# Substitutions in an antibody Fv directed at a Fis family regulator

A leucine on one helix of the target, with glutamates close beside it, formed a hydrophobic point of contact for several side chains of the antibody's heavy chain. The target was a bacterial Fis family transcriptional regulator, possibly a single domain of it.

Target sequence: MNTQTISLELPGDILLALNESEPDFKQRLKATLAMQLYKLQKLTIGKASQLAGMPRLEFETLLSENNISISNITEEDIDSDIQKLL

Starting Fv: VH: QVQLVQSGAEVKKPGSSVKVSCKASGGNFRKQLFHWVRQAPGQGLEWMGEILPATGRTDYNQRFKGRVTITADESTSTAYMELSSLRSEDTAVYYCARLRFYRAFGSTNIWGQGTLVTVSS VL: DIVMTQTPLSLSVTPGQPASISCRSSQSLEEIFGINRLHWYLQKPGQSPQLLIYEVSYRASGVPDRFSGSGSGTDFTLKISRVEAEDVGVYYCMQSLEDPPTFGQGTKLEIK

Folding the sequences together gives this model.
Amino acid sequence: MNTQTISLELPGDILLALNESEPDFKQRLKATLAMQLYKLQKLTIGKASQLAGMPRLEFETLLSENNISISNITEEDIDSDIQKLL
Amino acid sequence: QVQLVQSGAEVKKPGSSVKVSCKASGGNFRKQLFHWVRQAPGQGLEWMGEILPATGRTDYNQRFKGRVTITADESTSTAYMELSSLRSEDTAVYYCARLRFYRAFGSTNIWGQGTLVTVSS
Amino acid sequence: DIVMTQTPLSLSVTPGQPASISCRSSQSLEEIFGINRLHWYLQKPGQSPQLLIYEVSYRASGVPDRFSGSGSGTDFTLKISRVEAEDVGVYYCMQSLEDPPTFGQGTKLEIK
């Protein structure tokens, strides 16, 4: 997987208030972004779950728990899989 | 408190099917993932599959070669696992569970009491 | 599928003594954020499995602090600092990095 690094500076007092380990913070950050990008229709469910670092059904569960509509995911996945085969 | 109550023990003949139910009380049935795990007598744990009731989407362990079907009924807050073409090797205790393993989003570990399915002539 | 291998498969411990169980995976369990998706269960006699430790080192609710976990990559360890009678049962490691989730073979803990 090709990756790019994007750096973001955050206020230190906010990081202290969260009191999370760096890996836990990164997981929360990317999962929260993934949910929002899926909700805003910027990413497919497959790409959003990849960004969240979760197997697909675990990410769908996270969406469900946060009241984010999981539209016709089966049709979207079928179309994506067909494109990959073509 | 979230509780999972499973259907009672069953005795089945080879070649038949069994359908085990798992009724959830408490919590949000629709928005939580259900897993099915089995344990043969004296053996370890084997994951069979999962369902998200909100979408009906499932994922199965290919080891069962399409013999397993997992469904959910929102009106009764009940998940089901059906195993077809039973063999004597399918004799096991079958568990349903709601599992979550993320520190950042909380952990959930709720298991049903298990359902013994015995496959014998 | 990721193969999970536990050692020892059986362990007999004098009450009050420490115990250690090893779990080895066929590939790294580290996901892209550096979190290892390795968990530990205890199945007491006649009971359903219960979660002890998730994501290597975090104790589940109600689990005593004599239980601890460590490790990364492919090598993980569950430790019990002082074994008590209620600790008897079969211990399983489990990975949730890739589908299907898989368990180790189990380690039976007995009191000597």

All structures and effects on binding were computed rather than measured, and are at best informed estimates. Residues are numbered sequentially along each chain.

The leucine, target L57, lay against heavy-chain L33, E50 and R57. Nearby, target E58, E60 and E65 formed salt bridges with light-chain R37, heavy-chain R57 and heavy-chain R100, respectively. CDR-H3 and CDR-L1 reached another helix, carrying target D24, Q27, R28 and K30. Each trial was made from, and compared with, the working design, meaning the best one up to that point.

## 1. Heavy-chain R57N and light-chain I32Q/F33L

With heavy-chain R57N and light-chain I32Q/F33L, predicted affinity rose, and all three were carried forward. In CDR-H2, the arginine had paired with target E60 but lay close to the like charge of target R56. The neutral asparagine hydrogen-bonded to target E60 and N72. In CDR-L1, the phenylalanine had rested on target K30, A52 and G53, whereas the leucine lay along K26, Q27 and K30. Light-chain position 32 stayed peripheral. Relief of repulsion or altered packing may have helped, but no single substitution could be credited.

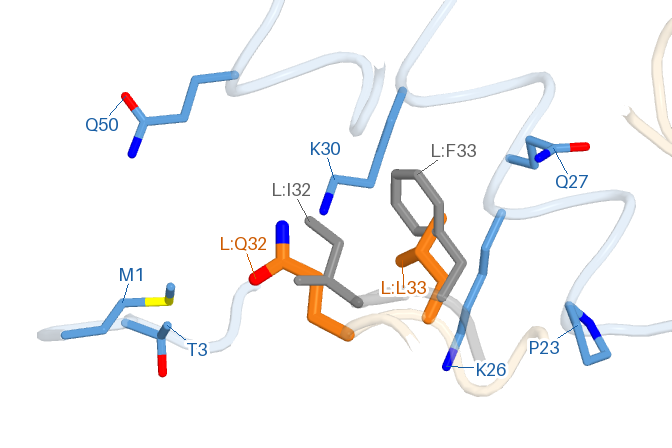
Light-chain F33L and I32Q near target K26, Q27, K30 and Q50, with old side chains gray, new ones orange and target residues blue. These views use one predicted model apiece and draw its polar contacts as dashes; a bond that most other predictions lack is treated as absent in the text.

## 2. Heavy-chain N57T/R103S and light-chain L33W

Heavy-chain N57T/R103S with light-chain L33W was disfavored by the calculation. The threonine kept the hydrogen bond to target E60 but not to N72. In CDR-H3, serine offered target D24 a hydrogen bond in place of arginine's salt bridge and packing. The tryptophan met target Q27 and K30 but left K26. The lost charge pair was a plausible cost, though it was not tested alone.

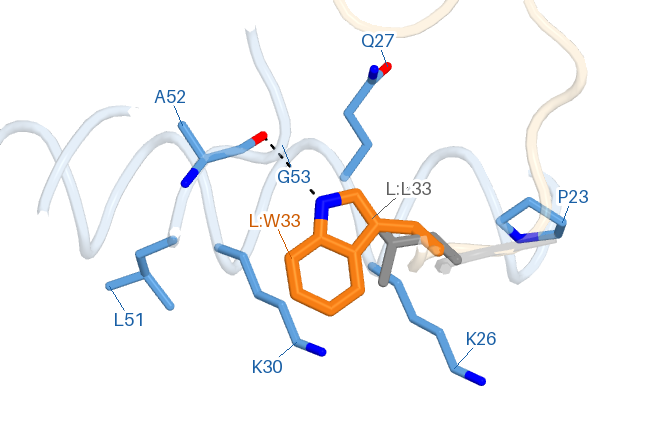
Light-chain L33W beside target K26, Q27 and K30.

## 3. Light-chain R37Q

Light-chain R37Q left predicted binding essentially unchanged and was not kept. The CDR-L1 arginine had formed a salt bridge with target E58, while glutamine made no lasting contact. Heavy-chain Y102 also lost its hydrogen bond to E58, and light-chain Q32 settled against target M1. The polar bonds to E58 therefore appeared to contribute little, or to be readily offset.

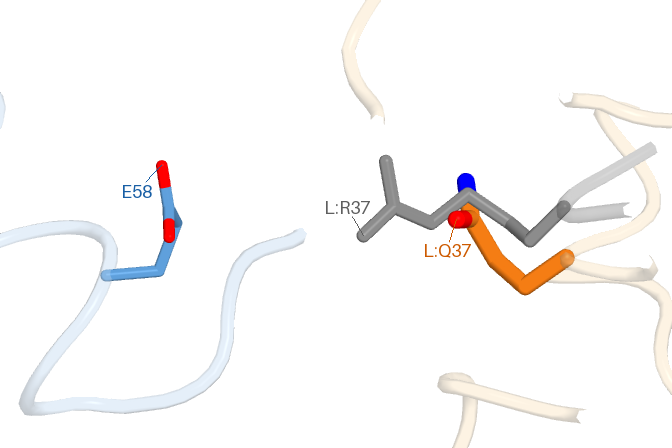
Light-chain R37Q and target E58.

## 4. Heavy-chain T55L

Predicted affinity fell with heavy-chain T55L. Both side chains at this CDR-H2 position leaned on target I70, so the larger leucine found no new partner. Farther away, heavy-chain Y102 lost its packing with target Q27 and its hydrogen bond to target E58, and light-chain R37 lost its salt bridge. The added bulk may have shifted how the Fv sat.

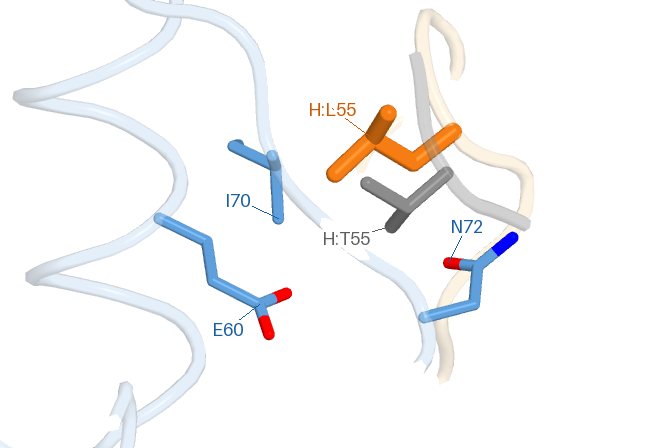
Heavy-chain T55L near target E60, I70 and N72.

## 5. Heavy-chain R100D

Heavy-chain R100D was expected to reduce affinity sharply. The CDR-H3 arginine had formed a salt bridge with target E65, and the variant could not be placed reliably on the target. Aspartate presumably turned an attraction into a repulsion from this acidic helix.

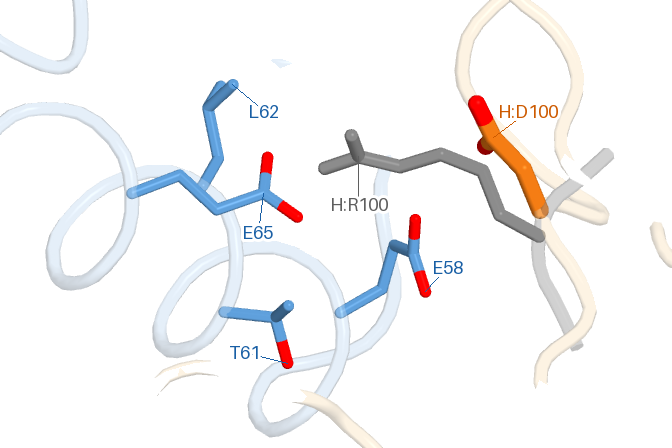
Heavy-chain R100D with target E58, T61, L62 and E65.

## 6. Heavy-chain D59W

Heavy-chain D59W reduced predicted binding. At this CDR-H2 position, aspartate and tryptophan alike only grazed target L57, so the large ring added little hydrophobic contact. Light-chain D99 gained packing against target P55. These contacts did not explain the decline.

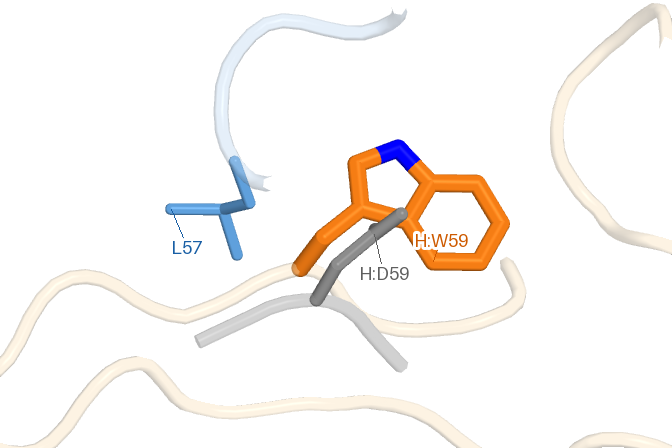
Heavy-chain D59W next to target L57.

## 7. Light-chain Q32V

After light-chain Q32V, predicted affinity held about steady, and the working design kept its glutamine. That CDR-L1 side chain had brushed target M1, K30 and Q50, and valine was similarly marginal near K30 and Q50. Light-chain E55 gained a hydrogen bond to target Q27, while light-chain I35 left target P23. Such tolerance was consistent with a position at the rim.

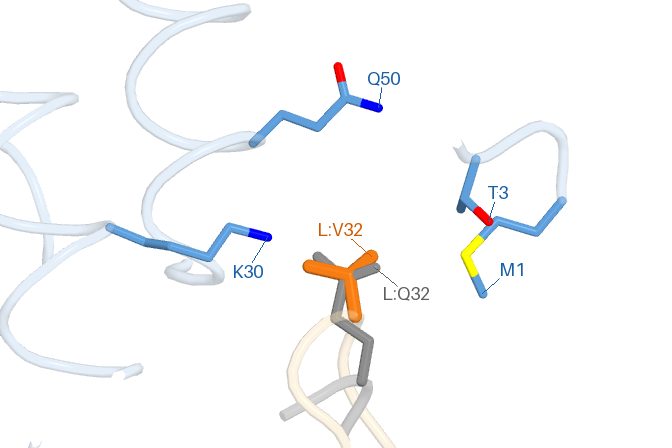
Light-chain Q32V near target M1, K30 and Q50.

## 8. Heavy-chain L52K

The calculation disfavored heavy-chain L52K. The CDR-H2 leucine had lain against target E60 and T61, and no dependable binding geometry emerged for the lysine variant. Although a positive charge might seem suited to E60, this position probably needed nonpolar packing, and partly burying a lysine costs it favorable contact with water.

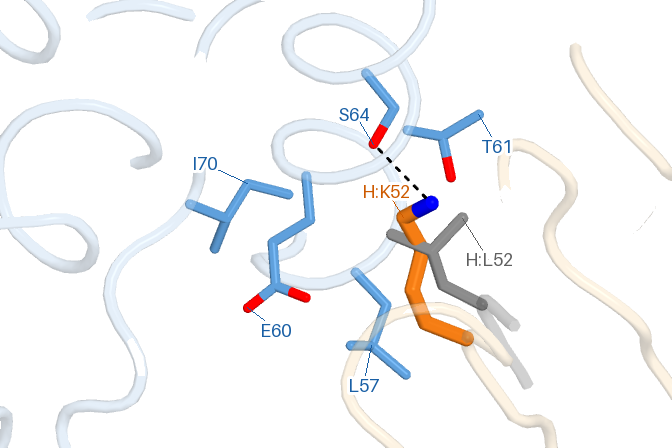
Heavy-chain L52K among target L57, E60, T61 and S64.

## 9. Heavy-chain N57R and light-chain L33F/R37K

Heavy-chain N57R combined with light-chain L33F/R37K made no appreciable difference to predicted binding and was not adopted. The arginine recovered its salt bridge to target E60, along with its proximity to target R56. Phenylalanine covered the same target residues as leucine, and lysine failed to maintain the bridge to target E58. Since two of the substitutions from trial 1 were reversed without a net penalty, neither seemed indispensable in this combination.

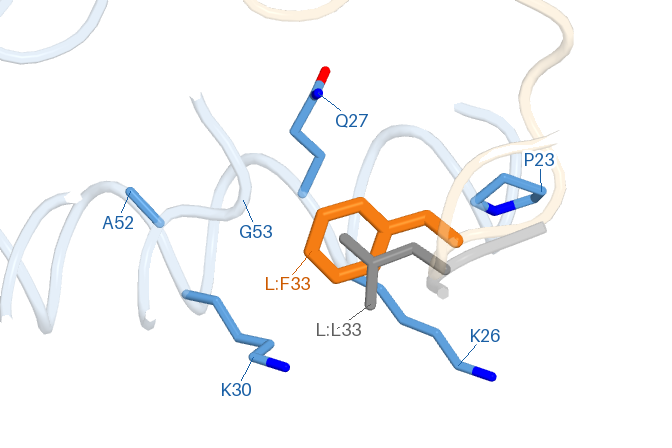
Light-chain L33F beside target K26, Q27 and K30.

## 10. Heavy-chain Q32R/N57R/Y102I

With heavy-chain Q32R/N57R/Y102I, predicted affinity fell. In CDR-H1, where glutamine had lacked a steady partner, R32 only skimmed target T61 and E65. Heavy-chain R57 again sat near both target E60 and R56. In CDR-H3, isoleucine retained tyrosine's packing with target Q27, M54 and E58 but could not supply its hydrogen bond to E58. Heavy-chain L33 and F105 also lost contact with target E58 and M54, respectively. Looser central packing may have mattered, but the substitutions could not be separated.

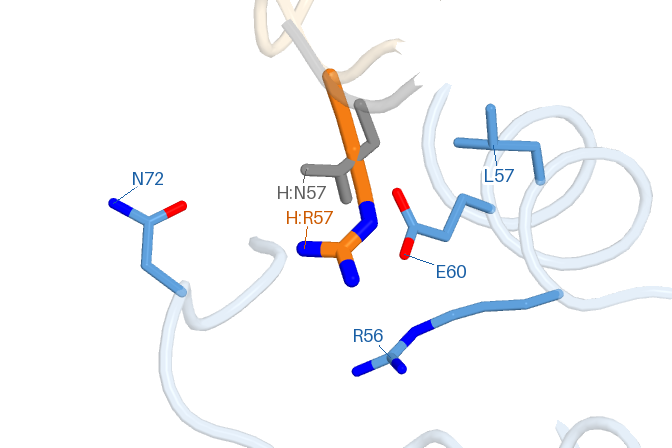
Heavy-chain N57R with target R56, L57, E60 and N72.

## 11. Heavy-chain L33I

Heavy-chain L33I was expected to reduce affinity. The CDR-H1 leucine had fitted against target L57, E58 and T61, whereas isoleucine reached only L57 and T61. Target E58 also lost its polar bonds to heavy-chain Y102 and light-chain R37, and Y102 left target Q27. Because the two side chains are isomers, shape was the likely cause: isoleucine branches nearer the backbone.

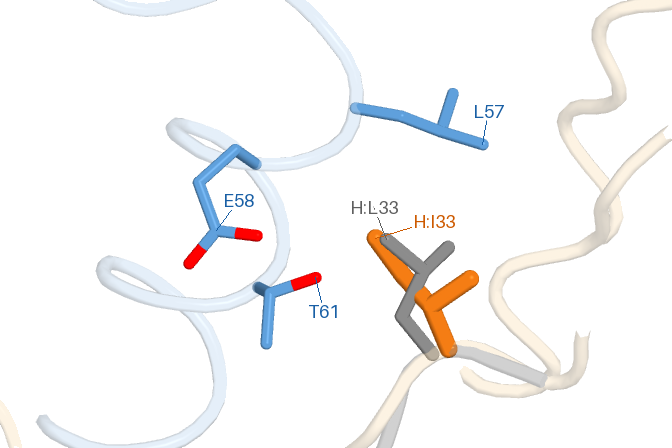
Heavy-chain L33I against target L57, E58 and T61.

## 12. Heavy-chain L33V

Predicted binding was reduced by heavy-chain L33V. The modelled complex was too uncertain to show what replaced leucine's contacts with target L57, E58 and T61. Valine branches as isoleucine does and is shorter still, so it probably filled the space poorly.

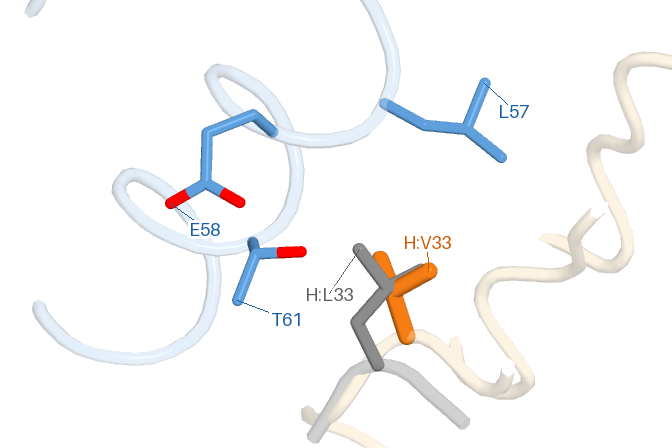
Heavy-chain L33V with target L57, E58 and T61.

## 13. Heavy-chain A104V

Heavy-chain A104V was favored by the calculation and entered the working design. The CDR-H3 alanine had touched target Q27 and made backbone hydrogen bonds to Q27 and R28. Valine instead nestled against target D24, Q27 and R28, which span a turn of helix. Its extra methyl groups seemed to fill that surface well enough to outweigh the lost hydrogen bonds, as well as the lost packing of heavy-chain Y102 on target Q27 and light-chain I35 on target P23.

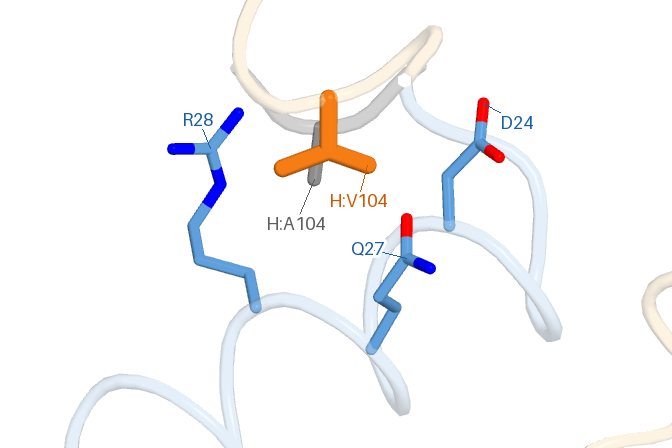
Heavy-chain A104V beside target D24, Q27 and R28.

## 14. Light-chain L33F

Light-chain L33F on its own left predicted binding about the same, so leucine stayed. Either side chain lay across target K26, Q27 and K30. Light-chain I35 regained target P23, while heavy-chain R103 and V104 lost packing with target D24 and Q27, respectively. The nonpolar stems of the target's lysines and glutamine apparently accepted an aliphatic or an aromatic partner.

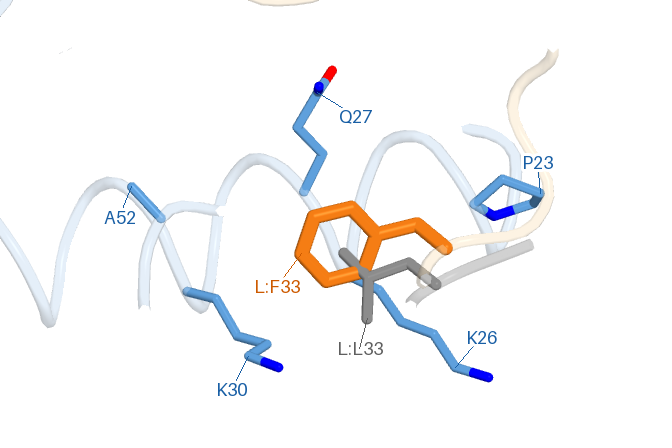
Light-chain L33F near target P23, K26, Q27 and K30.

## 15. Light-chain E55R

Light-chain E55R improved predicted binding and was carried forward. The CDR-L2 glutamate had scarcely reached target Q27, whereas arginine formed a salt bridge with target D24, already a partner of heavy-chain R103. Packing also shifted around target Q27, which regained heavy-chain Y102 but lost heavy-chain F105 and light-chain I35. The gain most likely came from replacing a negative charge near D24 with a complementary one.

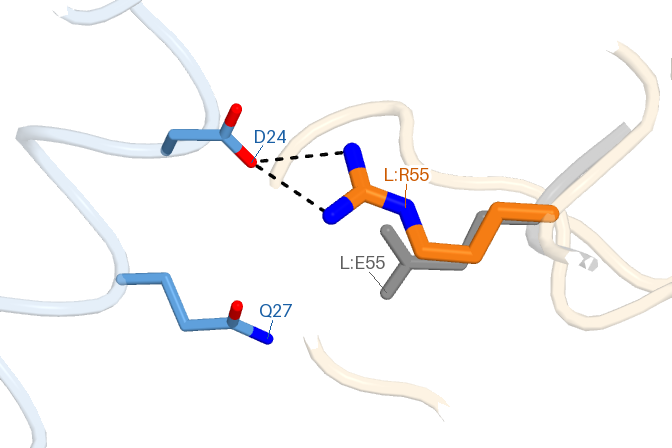
Light-chain E55R with target D24 and Q27.

## 16. Heavy-chain L52F/Y102T/R103Y

With heavy-chain L52F/Y102T/R103Y, predicted affinity fell steeply. No trustworthy arrangement of the complex was obtained. The leucine had covered target E60 and T61, the tyrosine had spanned target Q27, M54 and E58, and the arginine had paired with target D24. Disturbing contacts with both helices at once was a likely cause, though the share of each substitution was unknown.

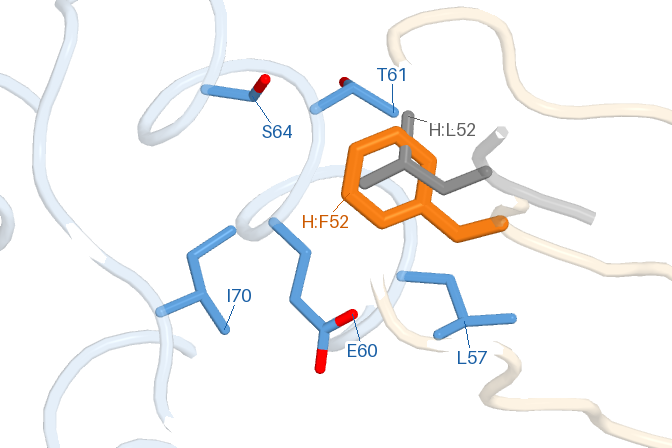
Heavy-chain L52F among target L57, E60, T61 and I70.

## 17. Heavy-chain L33N/L52Y/D59L

Heavy-chain L33N/L52Y/D59L was strongly disfavored by the calculation, and its position on the target remained uncertain. Heavy-chain L33 had rested on target L57 and E58, and heavy-chain L52 on target E60 and T61, while the aspartate had been marginal. Exchanging the leucines for a polar amide and a bulky ring plausibly spoiled the fit to this helix, but the trial isolated neither change.

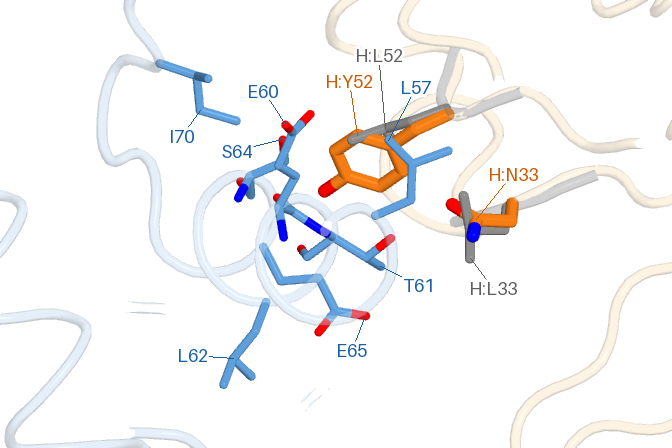
Heavy-chain L52Y and L33N, laid onto the earlier design's pose, near target L57, E60 and T61.

## 18. Heavy-chain L33V

Heavy-chain L33V, now made in the updated working design, again lowered predicted affinity. Leucine had sat against target L57 and E58, but valine made only glancing contact with L57 and T61. This supported the inference that the position needed leucine's reach as well as its hydrophobicity.

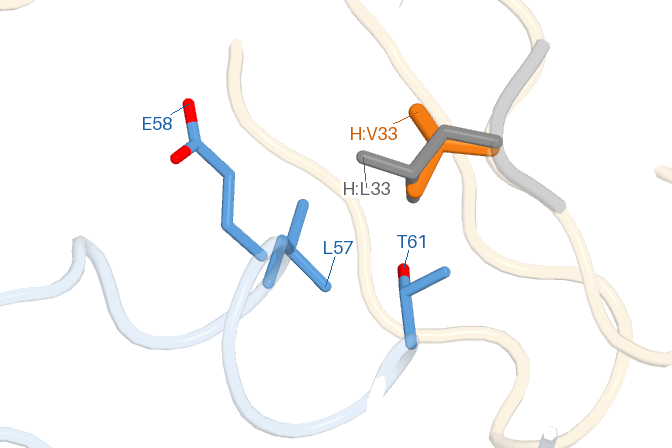
Heavy-chain L33V facing target L57, E58 and T61.

## The resulting design and the preferences of the site

The best design overall was that of trial 15, carrying heavy-chain R57N/A104V and light-chain I32Q/F33L/E55R. Its predicted binding was greatly improved over the starting Fv, and its interface was modelled with moderate confidence.

Final Fv: VH: QVQLVQSGAEVKKPGSSVKVSCKASGGNFRKQLFHWVRQAPGQGLEWMGEILPATGNTDYNQRFKGRVTITADESTSTAYMELSSLRSEDTAVYYCARLRFYRVFGSTNIWGQGTLVTVSS VL: DIVMTQTPLSLSVTPGQPASISCRSSQSLEEQLGINRLHWYLQKPGQSPQLLIYRVSYRASGVPDRFSGSGSGTDFTLKISRVEAEDVGVYYCMQSLEDPPTFGQGTKLEIK

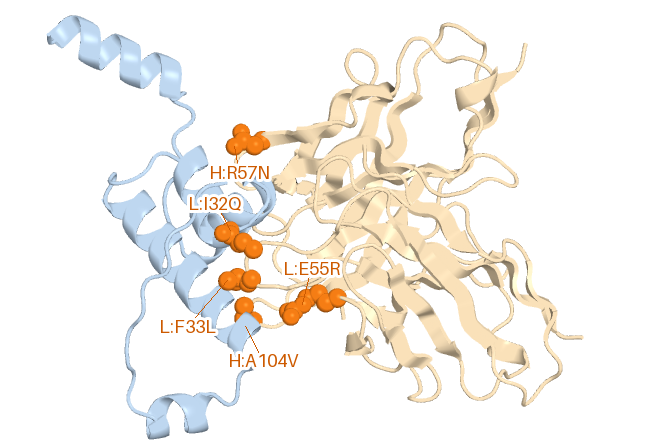
The whole final complex, with the target pale blue, the binder pale orange and side chains that differ from the start as orange spheres.

The predictions favored closely fitted nonpolar side chains at the center of the site. Heavy-chain L33 and L52 carried the contact with the helix around target L57 and T61, and leucine was preferred to every alternative tried at either position. On the other helix, valine was favored over alanine at heavy-chain position 104. The aromatic heavy-chain Y102 and F105 spanned both helices, although Y102 was changed only in combinations and F105 was never varied.

Around this center, the predictions favored arginines facing particular acids: heavy-chain R100 at target E65, and light-chain R55, probably with heavy-chain R103, at target D24. The salt bridge from light-chain R37 to target E58 appeared dispensable. At heavy-chain position 57, asparagine engaged target E60 without placing a like charge beside target R56, but its advantage was never isolated. The rim was more permissive, accepting glutamine or valine at light-chain position 32 and leucine or phenylalanine at light-chain position 33.

The calculation argued against an acid at heavy-chain position 100, lysine at 52, isoleucine or valine at 33, and the bulkier residues tried at 55 and 59 of the same chain. Overall, it favored keeping the central leucines and the arginine at target E65, while adding modest packing and complementary charge around target D24.